The target is the EXLDI protein from Atopobium minutum, or possibly one domain of it: MDDLFEEVHVTLYKDDVECEKVFKGKLVGRCQQHVEGFEIVYRLYETPRQKLACVVRKNPAWSASASFKDETWGEMAQDSNWWKPQYQLHIADNYEELEQLIGQDVVHVLQKSSAPKKVEYLDI

The starting design is an 82-residue minibinder: SNEIVAITPEEDKTIDTGQDTIPELFELLRDATNAKKPNKKIIRLIIDSLPGNPKFLEEFRKEIVKRYVRSEAAANGIELPQ

Modelled complex:
Amino acid sequence: MDDLFEEVHVTLYKDDVECEKVFKGKLVGRCQQHVEGFEIVYRLYETPRQKLACVVRKNPAWSASASFKDETWGEMAQDSNWWKPQYQLHIADNYEELEQLIGQDVVHVLQKSSAPKKVEYLDI
Amino acid sequence: SNEIVAITPEEDKTIDTGQDTIPELFELLRDATNAKKPNKKIIRLIIDSLPGNPKFLEEFRKEIVKRYVRSEAAANGIELPQ
């Protein structure tokens, strides 16, 4: 029963103070988006009380930066606001509320990725 | 474009493994660049450890790469953060 739920840890910042949020969730959907050289990863969890919890991670698309020269990499390393992953946590009662938090297009993909696949057991 | 793409569990594991080490590599790179006597070999090794660099193959894992870089820094007298 509880082996389908995992402990999820999310490190957030409020007024430069680190805060770790912890909840139990079952991963039911995930997607990503690339925007302006950043990768945004969405992980959607269903909690035991049937809430929707979406963890959003924003980080640079480092693979697109592979051609940087050594001195450019050194400069980018000085800007921790660039390379440190940024997290958000959104909690909603339903998908309509979630759409207002993270956008309709993202929720649409998350819902499609959550659809059960068709499984056919062949008797051969 | 800003296309939103579903991620399989297998793809997610691969991304997490690489992404877990990258902030530590950037911290190492910042510190190596700011050392009193920067070592070009150590800086090059850290840059070559970043994802997307063709010199690093899948066999290099988060911990293996981190340990290798720290070992080379110690051998060259450069102190890096834990």

The site spans several kinds of target surface. Strands carry Arg30, Arg43 and Arg57, loops present Trp62 and Ala64, and helical stretches contribute Asp70, Trp73, Trp83, Val106 and Val109. The binder has an N-terminal loop and two main helices. Every structure and binding effect described here is a computational prediction, not a measurement.

Each step makes substitutions in the reference, the best design so far. At first that is the starting design, which the model cannot place on the target with confidence.

Step 1 is I7N/T8W, which puts a polar amide and a bulky aromatic into the binder's opening loop. Neither Ile7 nor Thr8 has reliable contacts to begin with. Our model estimates that the pair diminishes binding. The variant has no dependable placement either, so contacts cannot explain the drop, and both substitutions are discarded.

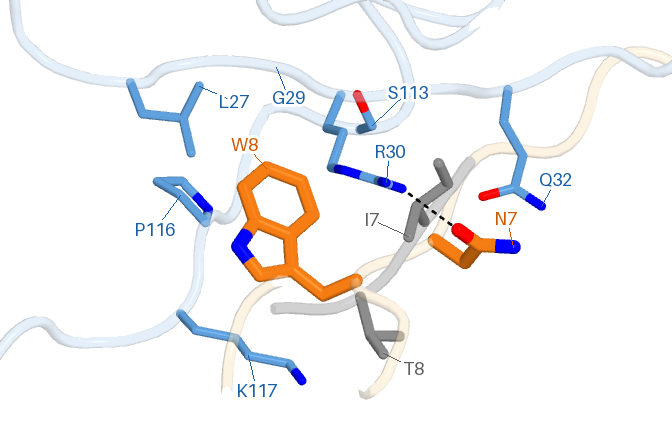
I7N/T8W near the target's Arg30, Gln32 and Ser113, with old side chains in gray, new ones in orange and target residues in blue. In every panel, a dashed line is a polar contact in that particular model; the text counts only contacts that most of the models share.

Step 2, E3L/L29I, removes a charge from the loop and moves the branch point of a hydrophobic side chain in helix 1. The partners of both old residues are unknown. The variant is predicted to bind about as well as the reference. Its position remains uncertain, and it is set aside.

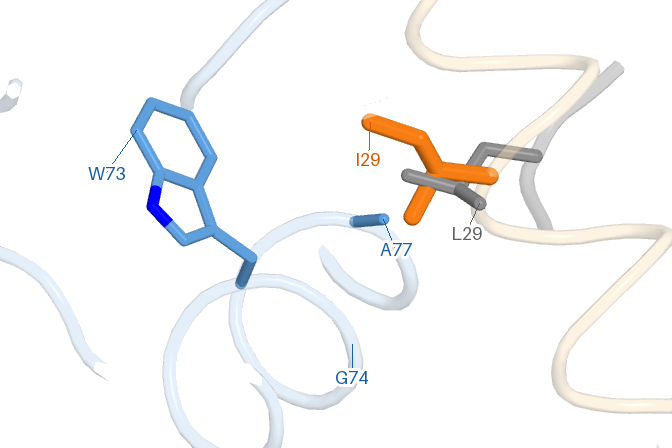
L29I with the target's Trp73, Gly74 and Ala77.

Step 3, A6G/I47E, strips a methyl group from the loop and puts an acid in helix 2, again at positions without established contacts. The variant performs on par with the reference in the prediction. Gly6 grazes the target's Arg30, Cys31, Val109 and Ser113, while Glu47 lies against its Trp73. These contacts bring no clear advantage, so the reference stays.

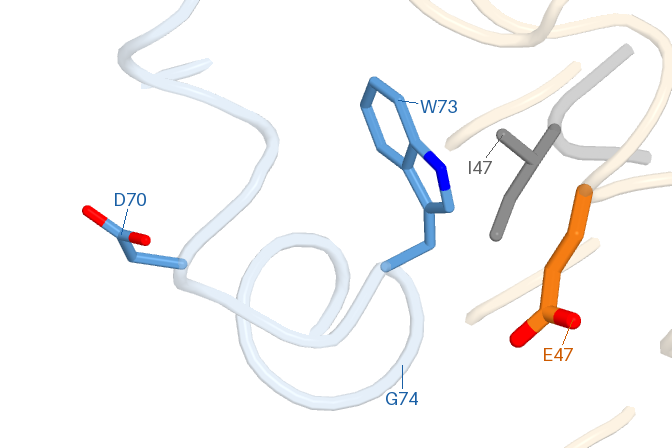
I47E with the target's Asp70, Trp73 and Gly74.

Step 4 makes two substitutions in helix 1, P9E/Q19M, where neither the proline nor the glutamine can yet be assigned a partner. With these in place, the binder is expected to bind much as before. No convincing arrangement on the target emerges, and the pair is not kept.

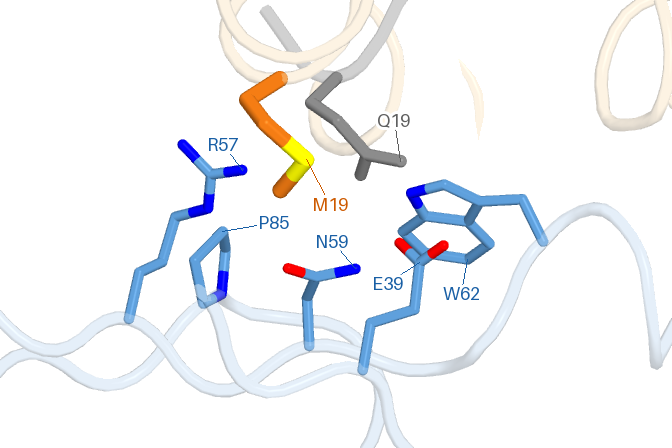
Q19M with the target's Arg57, Asn59 and Trp62.

Step 5, A6M/R30M, puts methionines in the binder's loop and first helix, replacing residues whose contacts are unresolved. Our model estimates that this weakens binding. The variant cannot be placed reliably, leaving the cause open, and it is dropped.

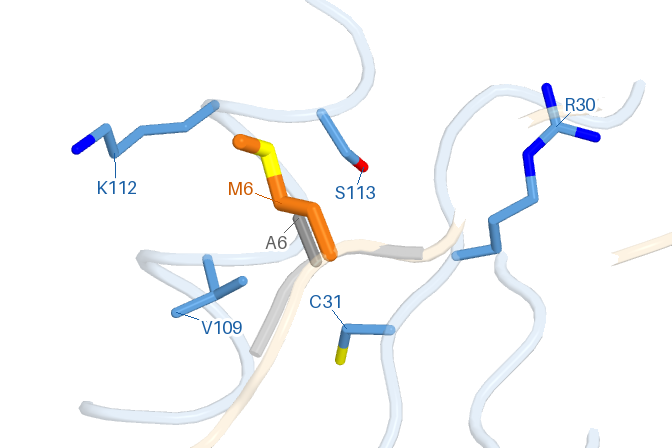
A6M with the target's Arg30, Cys31 and Val109.

Step 6, P23E/V69R, puts a charged residue in each helix. Neither Pro23 nor Val69 has a known partner. The variant is predicted to bind the target better. The binder now takes up a defined position, with Glu23 resting against the target's Trp83 and Pro85, while Arg69 makes no lasting contact. Proline lacks the backbone NH that a helix uses for hydrogen bonding, so replacing it may steady helix 1, though Arg69 could also contribute indirectly. This variant becomes the reference.

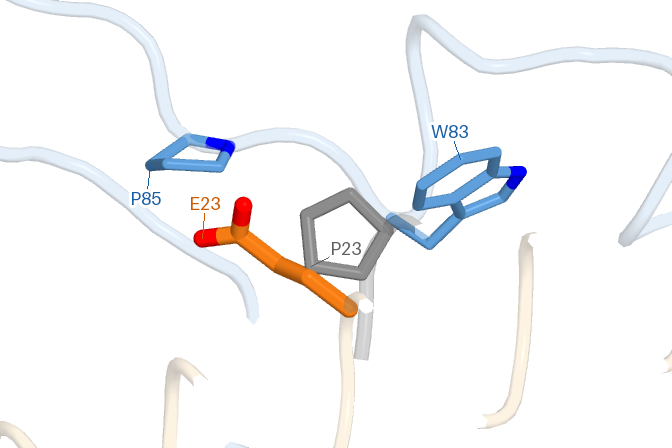
P23E with the target's Trp83 and Pro85.

Step 7 is D16N/F56Y. The binder's Asp16 forms salt bridges with the target's Arg43 and Arg57, while Phe56 in helix 2 has no consistent partner on the target. Predicted binding is on par with the reference. Asn16 trades the salt bridges for a hydrogen bond to Arg57, and Tyr56 stays out of the interface. A neutral polar group may therefore be enough at position 16, but the pair is not adopted.

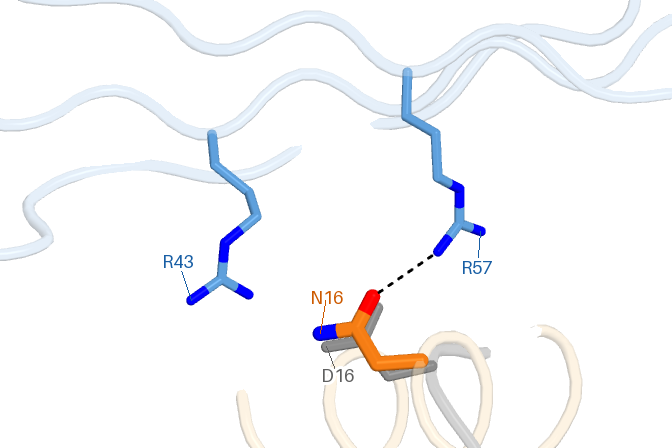
D16N with the target's Arg43 and Arg57.

Step 8, I4Y/L50Y, replaces two aliphatic residues with tyrosine. Ile4 in the binder's loop nestles among the target's Cys31, Gln33, Asp105, Val106 and Val109, and Leu50 in helix 2 leans on its Trp73. With the tyrosines in place, the binder is expected to bind far worse. The model can no longer settle on where it sits. A rigid ring with a polar tip may fit poorly where a compact hydrophobic side chain did, although either position or both could be responsible. The reference keeps Ile4 and Leu50.

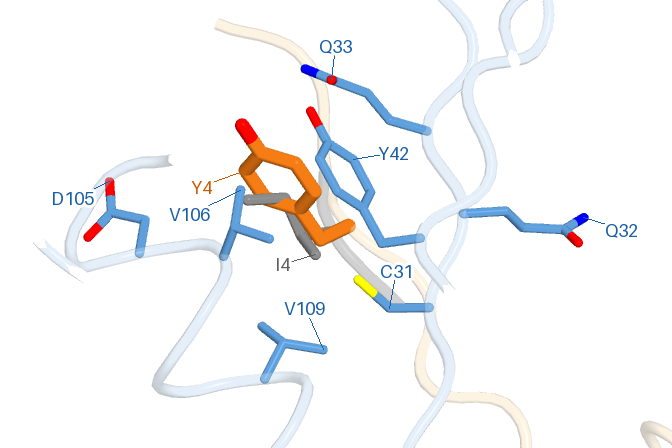
I4Y with the target's Cys31, Gln33, Asp105, Val106 and Val109.

Step 9, P9E/P51L, replaces a proline in each helix. The binder's Pro9 sits against the target's Arg30, and Pro51 only brushes the target's Trp62 and Ser63. Our model estimates that the pair boosts binding. Glu9 keeps the contact with Arg30, and Leu51 reaches the target's Ala66 and Trp73. Along helix 1, Ile15 meets the target's Val41, and Asp20 and Glu23 form salt bridges with its Arg57, while Gln19 loses hydrogen bonds to its Asn59 and Trp62.

Leucine suits both a helix and an aromatic neighbor, which makes it an appealing explanation. P9E brought no gain in step 4, but it had a different companion and background there, so the credit cannot be divided. Both substitutions enter the reference.

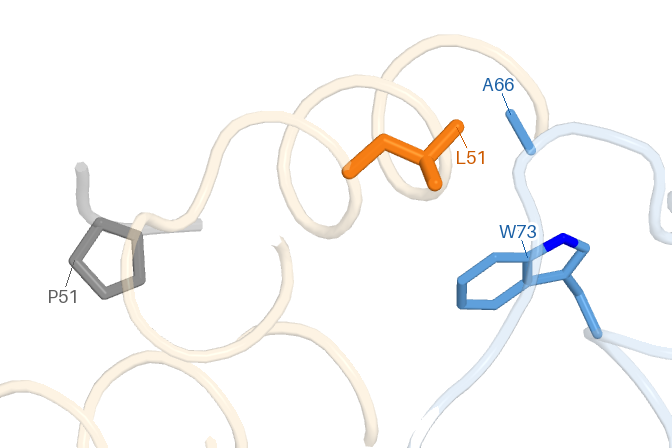
P51L with the target's Ala66 and Trp73, the old binder overlaid on the new pose.

Step 10 is E9D/I47R. The binder's Glu9 touches the target's Arg30, and Ile47 lies across the target's Asp70 and Trp73. The variant is predicted to bind worse. Yet Asp9 adds a salt bridge to Arg30, and Arg47 forms one with Asp70 while still touching Trp73. Meanwhile, the binder's Arg44 loses its own bridge to Asp70. The new arginine may simply displace the old one, and exposed charge pairs often gain little once the cost of shedding water is paid. The shorter Asp9 could also play a part. Neither substitution is kept.

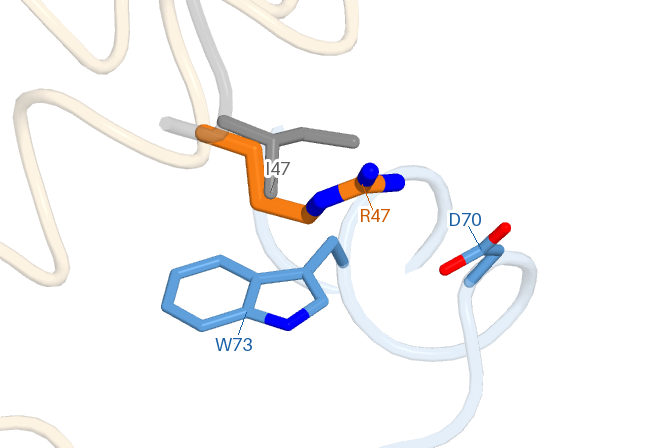
I47R with the target's Asp70 and Trp73.

Step 11, S49L/F60L, puts leucines at two positions in helix 2 that have no persistent contact with the target. The variant performs on par with the reference in the model. Neither leucine reaches the target, which may explain the lack of effect, and the binder's Asn2 loses touch with the target's Val35. The reference is unchanged.

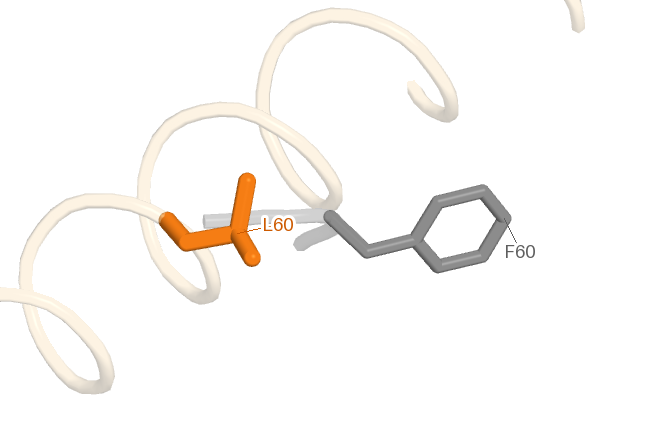
F60L, with the old binder overlaid on the new pose and no target residue near enough to draw.

Step 12 is S49L/P54M, also in helix 2, where neither Ser49 nor Pro54 engages the target steadily. With these substitutions, the binder is expected to bind far better. Leu49 remains outside the interface, but Met54 settles against the target's Trp62 and Trp73. Farther along the helix, Lys55 meets the target's Ala64, Glu58 hydrogen bonds to that alanine's backbone, and Arg61 touches the target's His34. The binder's Asn2, Ile15 and Gln19 give up contacts with the target's Val35, Val41 and Arg57, respectively.

Methionine's flexible, sulfur-containing side chain fits well against aromatic rings, and removing the proline may let the helix lie closer to the target. Since S49L also appeared in the neutral step 11, P54M is the likelier driver, though it is not tested alone. Both are carried into the new reference.

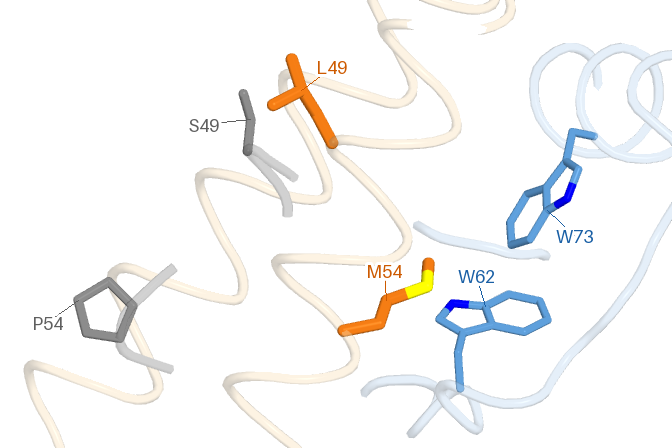
P54M/S49L with the target's Trp62 and Trp73, the old binder overlaid on the new pose.

Step 13, G18A/T33V, alters helix 1. The binder's Gly18 has no regular target contact, and Thr33 just skims the target's Gly74 and Gln78. Our model estimates that binding is essentially unchanged. Ala18 finds no partner and Val33 makes the same faint contacts, although the binder's Asn2 regains the target's Val35. Valine is close to threonine in shape, and losing a hydroxyl probably matters little at the rim. The pair is left behind.

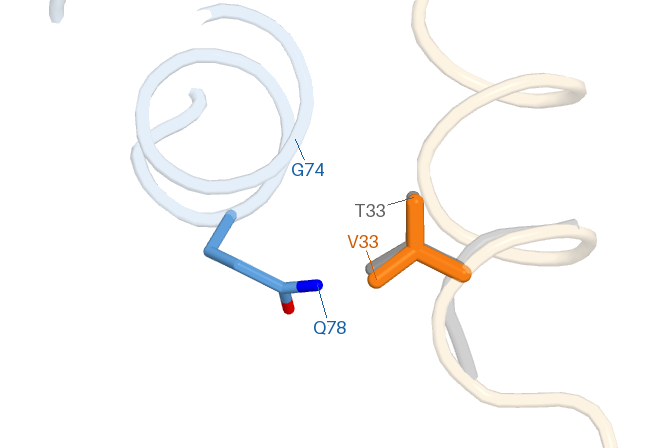
T33V with the target's Gly74 and Gln78.

Step 14, T33V/S71E, pairs that rim substitution with one at the binder's Ser71, a helix 2 residue clear of the target. The variant is predicted to bind about as well. Val33 again skims the same spot, and the new charge on Glu71 has no target partner, so it probably has little to offer. The reference stands.

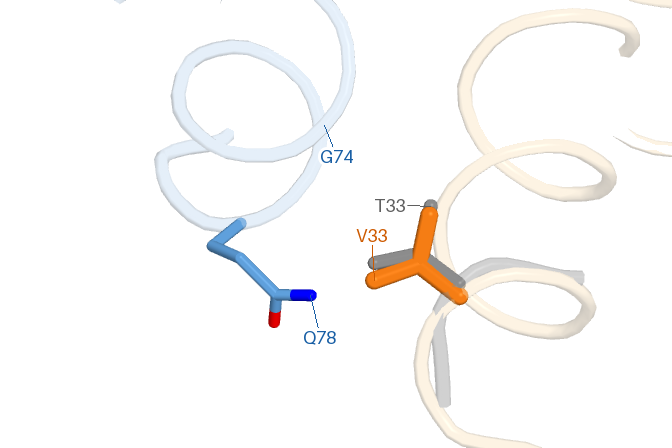
T33V beside the target's Gly74 and Gln78.

Step 15, T33V/N53V, combines it with a substitution at the binder's Asn53, which also lacks a stable target contact. Computed binding is on par with the reference. Val33 stays peripheral, and Val53 does not join the interface despite being next to Met54. A new contact between the binder's Phe26 and the target's Met76 brings no evident benefit, and the variant is not retained.

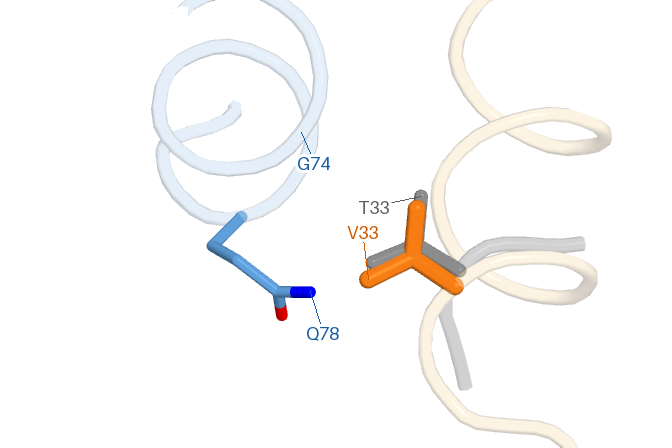
T33V and the nearby target residues Gly74 and Gln78.

Step 16, E24T/S71E, removes an acid from helix 1 and adds one to helix 2, both at positions that do not engage the target. The binder is expected to bind much the same. Neither new side chain finds a partner, and the binder's Arg61 slips off the target's His34 at no apparent cost. The reference holds.

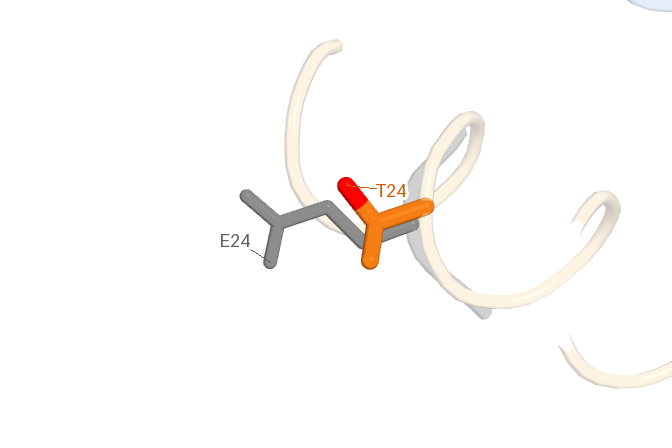
E24T, with no target residue close enough to show.

Step 17, E24T/T33V, combines substitutions at the binder's uninvolved Glu24 and marginal Thr33. Our model estimates no real change in binding. Thr24 stays off the target and Val33 at its edge, while the binder's Glu58 gains a hydrogen bond to the target's Ser63. Both positions seem to lie too far out for these swaps to matter, and neither is adopted.

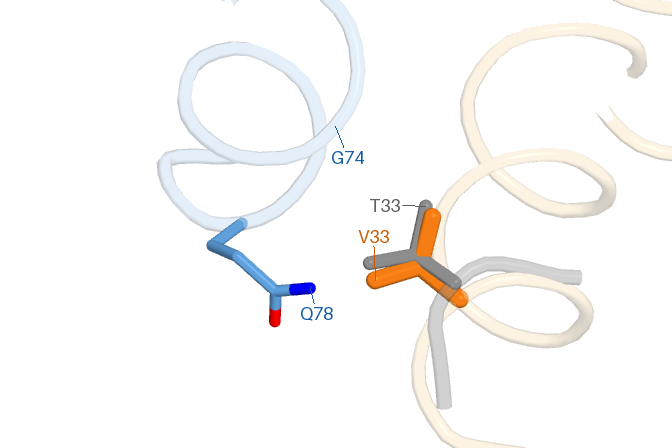
T33V shown with the target's Gly74 and Gln78.

The best design overall is the one from step 12, carrying P9E/P23E/S49L/P51L/P54M/V69R. It is predicted to bind far better than the start, with a confidently modelled interface: SNEIVAITEEEDKTIDTGQDTIEELFELLRDATNAKKPNKKIIRLIIDLLLGNMKFLEEFRKEIVKRYRRSEAAANGIELPQ

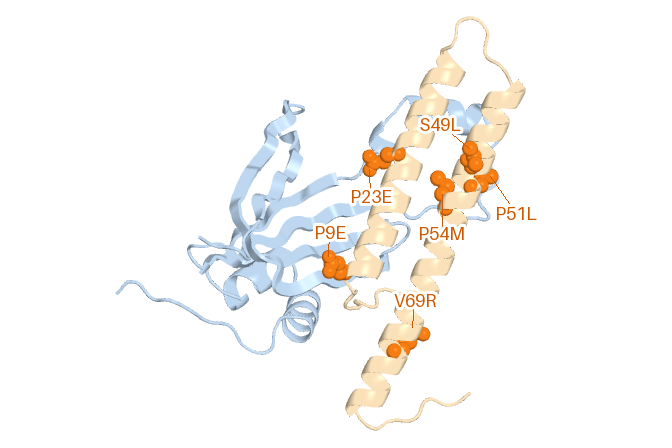
The whole final complex, with the target in pale blue, the binder in pale orange and side chains that differ from the start as orange spheres.

The predictions favor a binder that covers the target's tryptophans with hydrophobic side chains. The target's Trp73 is the hub, surrounded by the binder's Phe26, Leu29, Ile47, Leu50, Leu51 and Met54. Phe26 and Met54 also reach the target's Trp62, while Glu23, Phe26 and Glu27 cover its Trp83. Every improving step replaced a helical proline, so helix-friendly residues look preferable there: glutamate at 9 and 23, leucine at 51 and methionine at 54.

The binder's opening loop forms another anchor, with compact Ile4 against the target's Val106 and Val109, and the backbones of Val5 and Ile7 hydrogen bonded to the target's Gln32 and Arg30. Complementary charges complete the modelled interface. The binder's Asp12 and Asp16 face the target's arginines, though asparagine appears tolerable at 16, and its Arg44, Arg61 and Glu72 pair with the target's Asp70, Glu39 and Lys112.

The predictions argue against tyrosines at binder positions 4 and 50 together, and against adding a salt bridge where it may only displace an existing one. They show little reward for the swaps tried at rim and noncontacting positions such as 24, 33 and 71, and favor a close hydrophobic fit around the target's Trp62 and Trp73.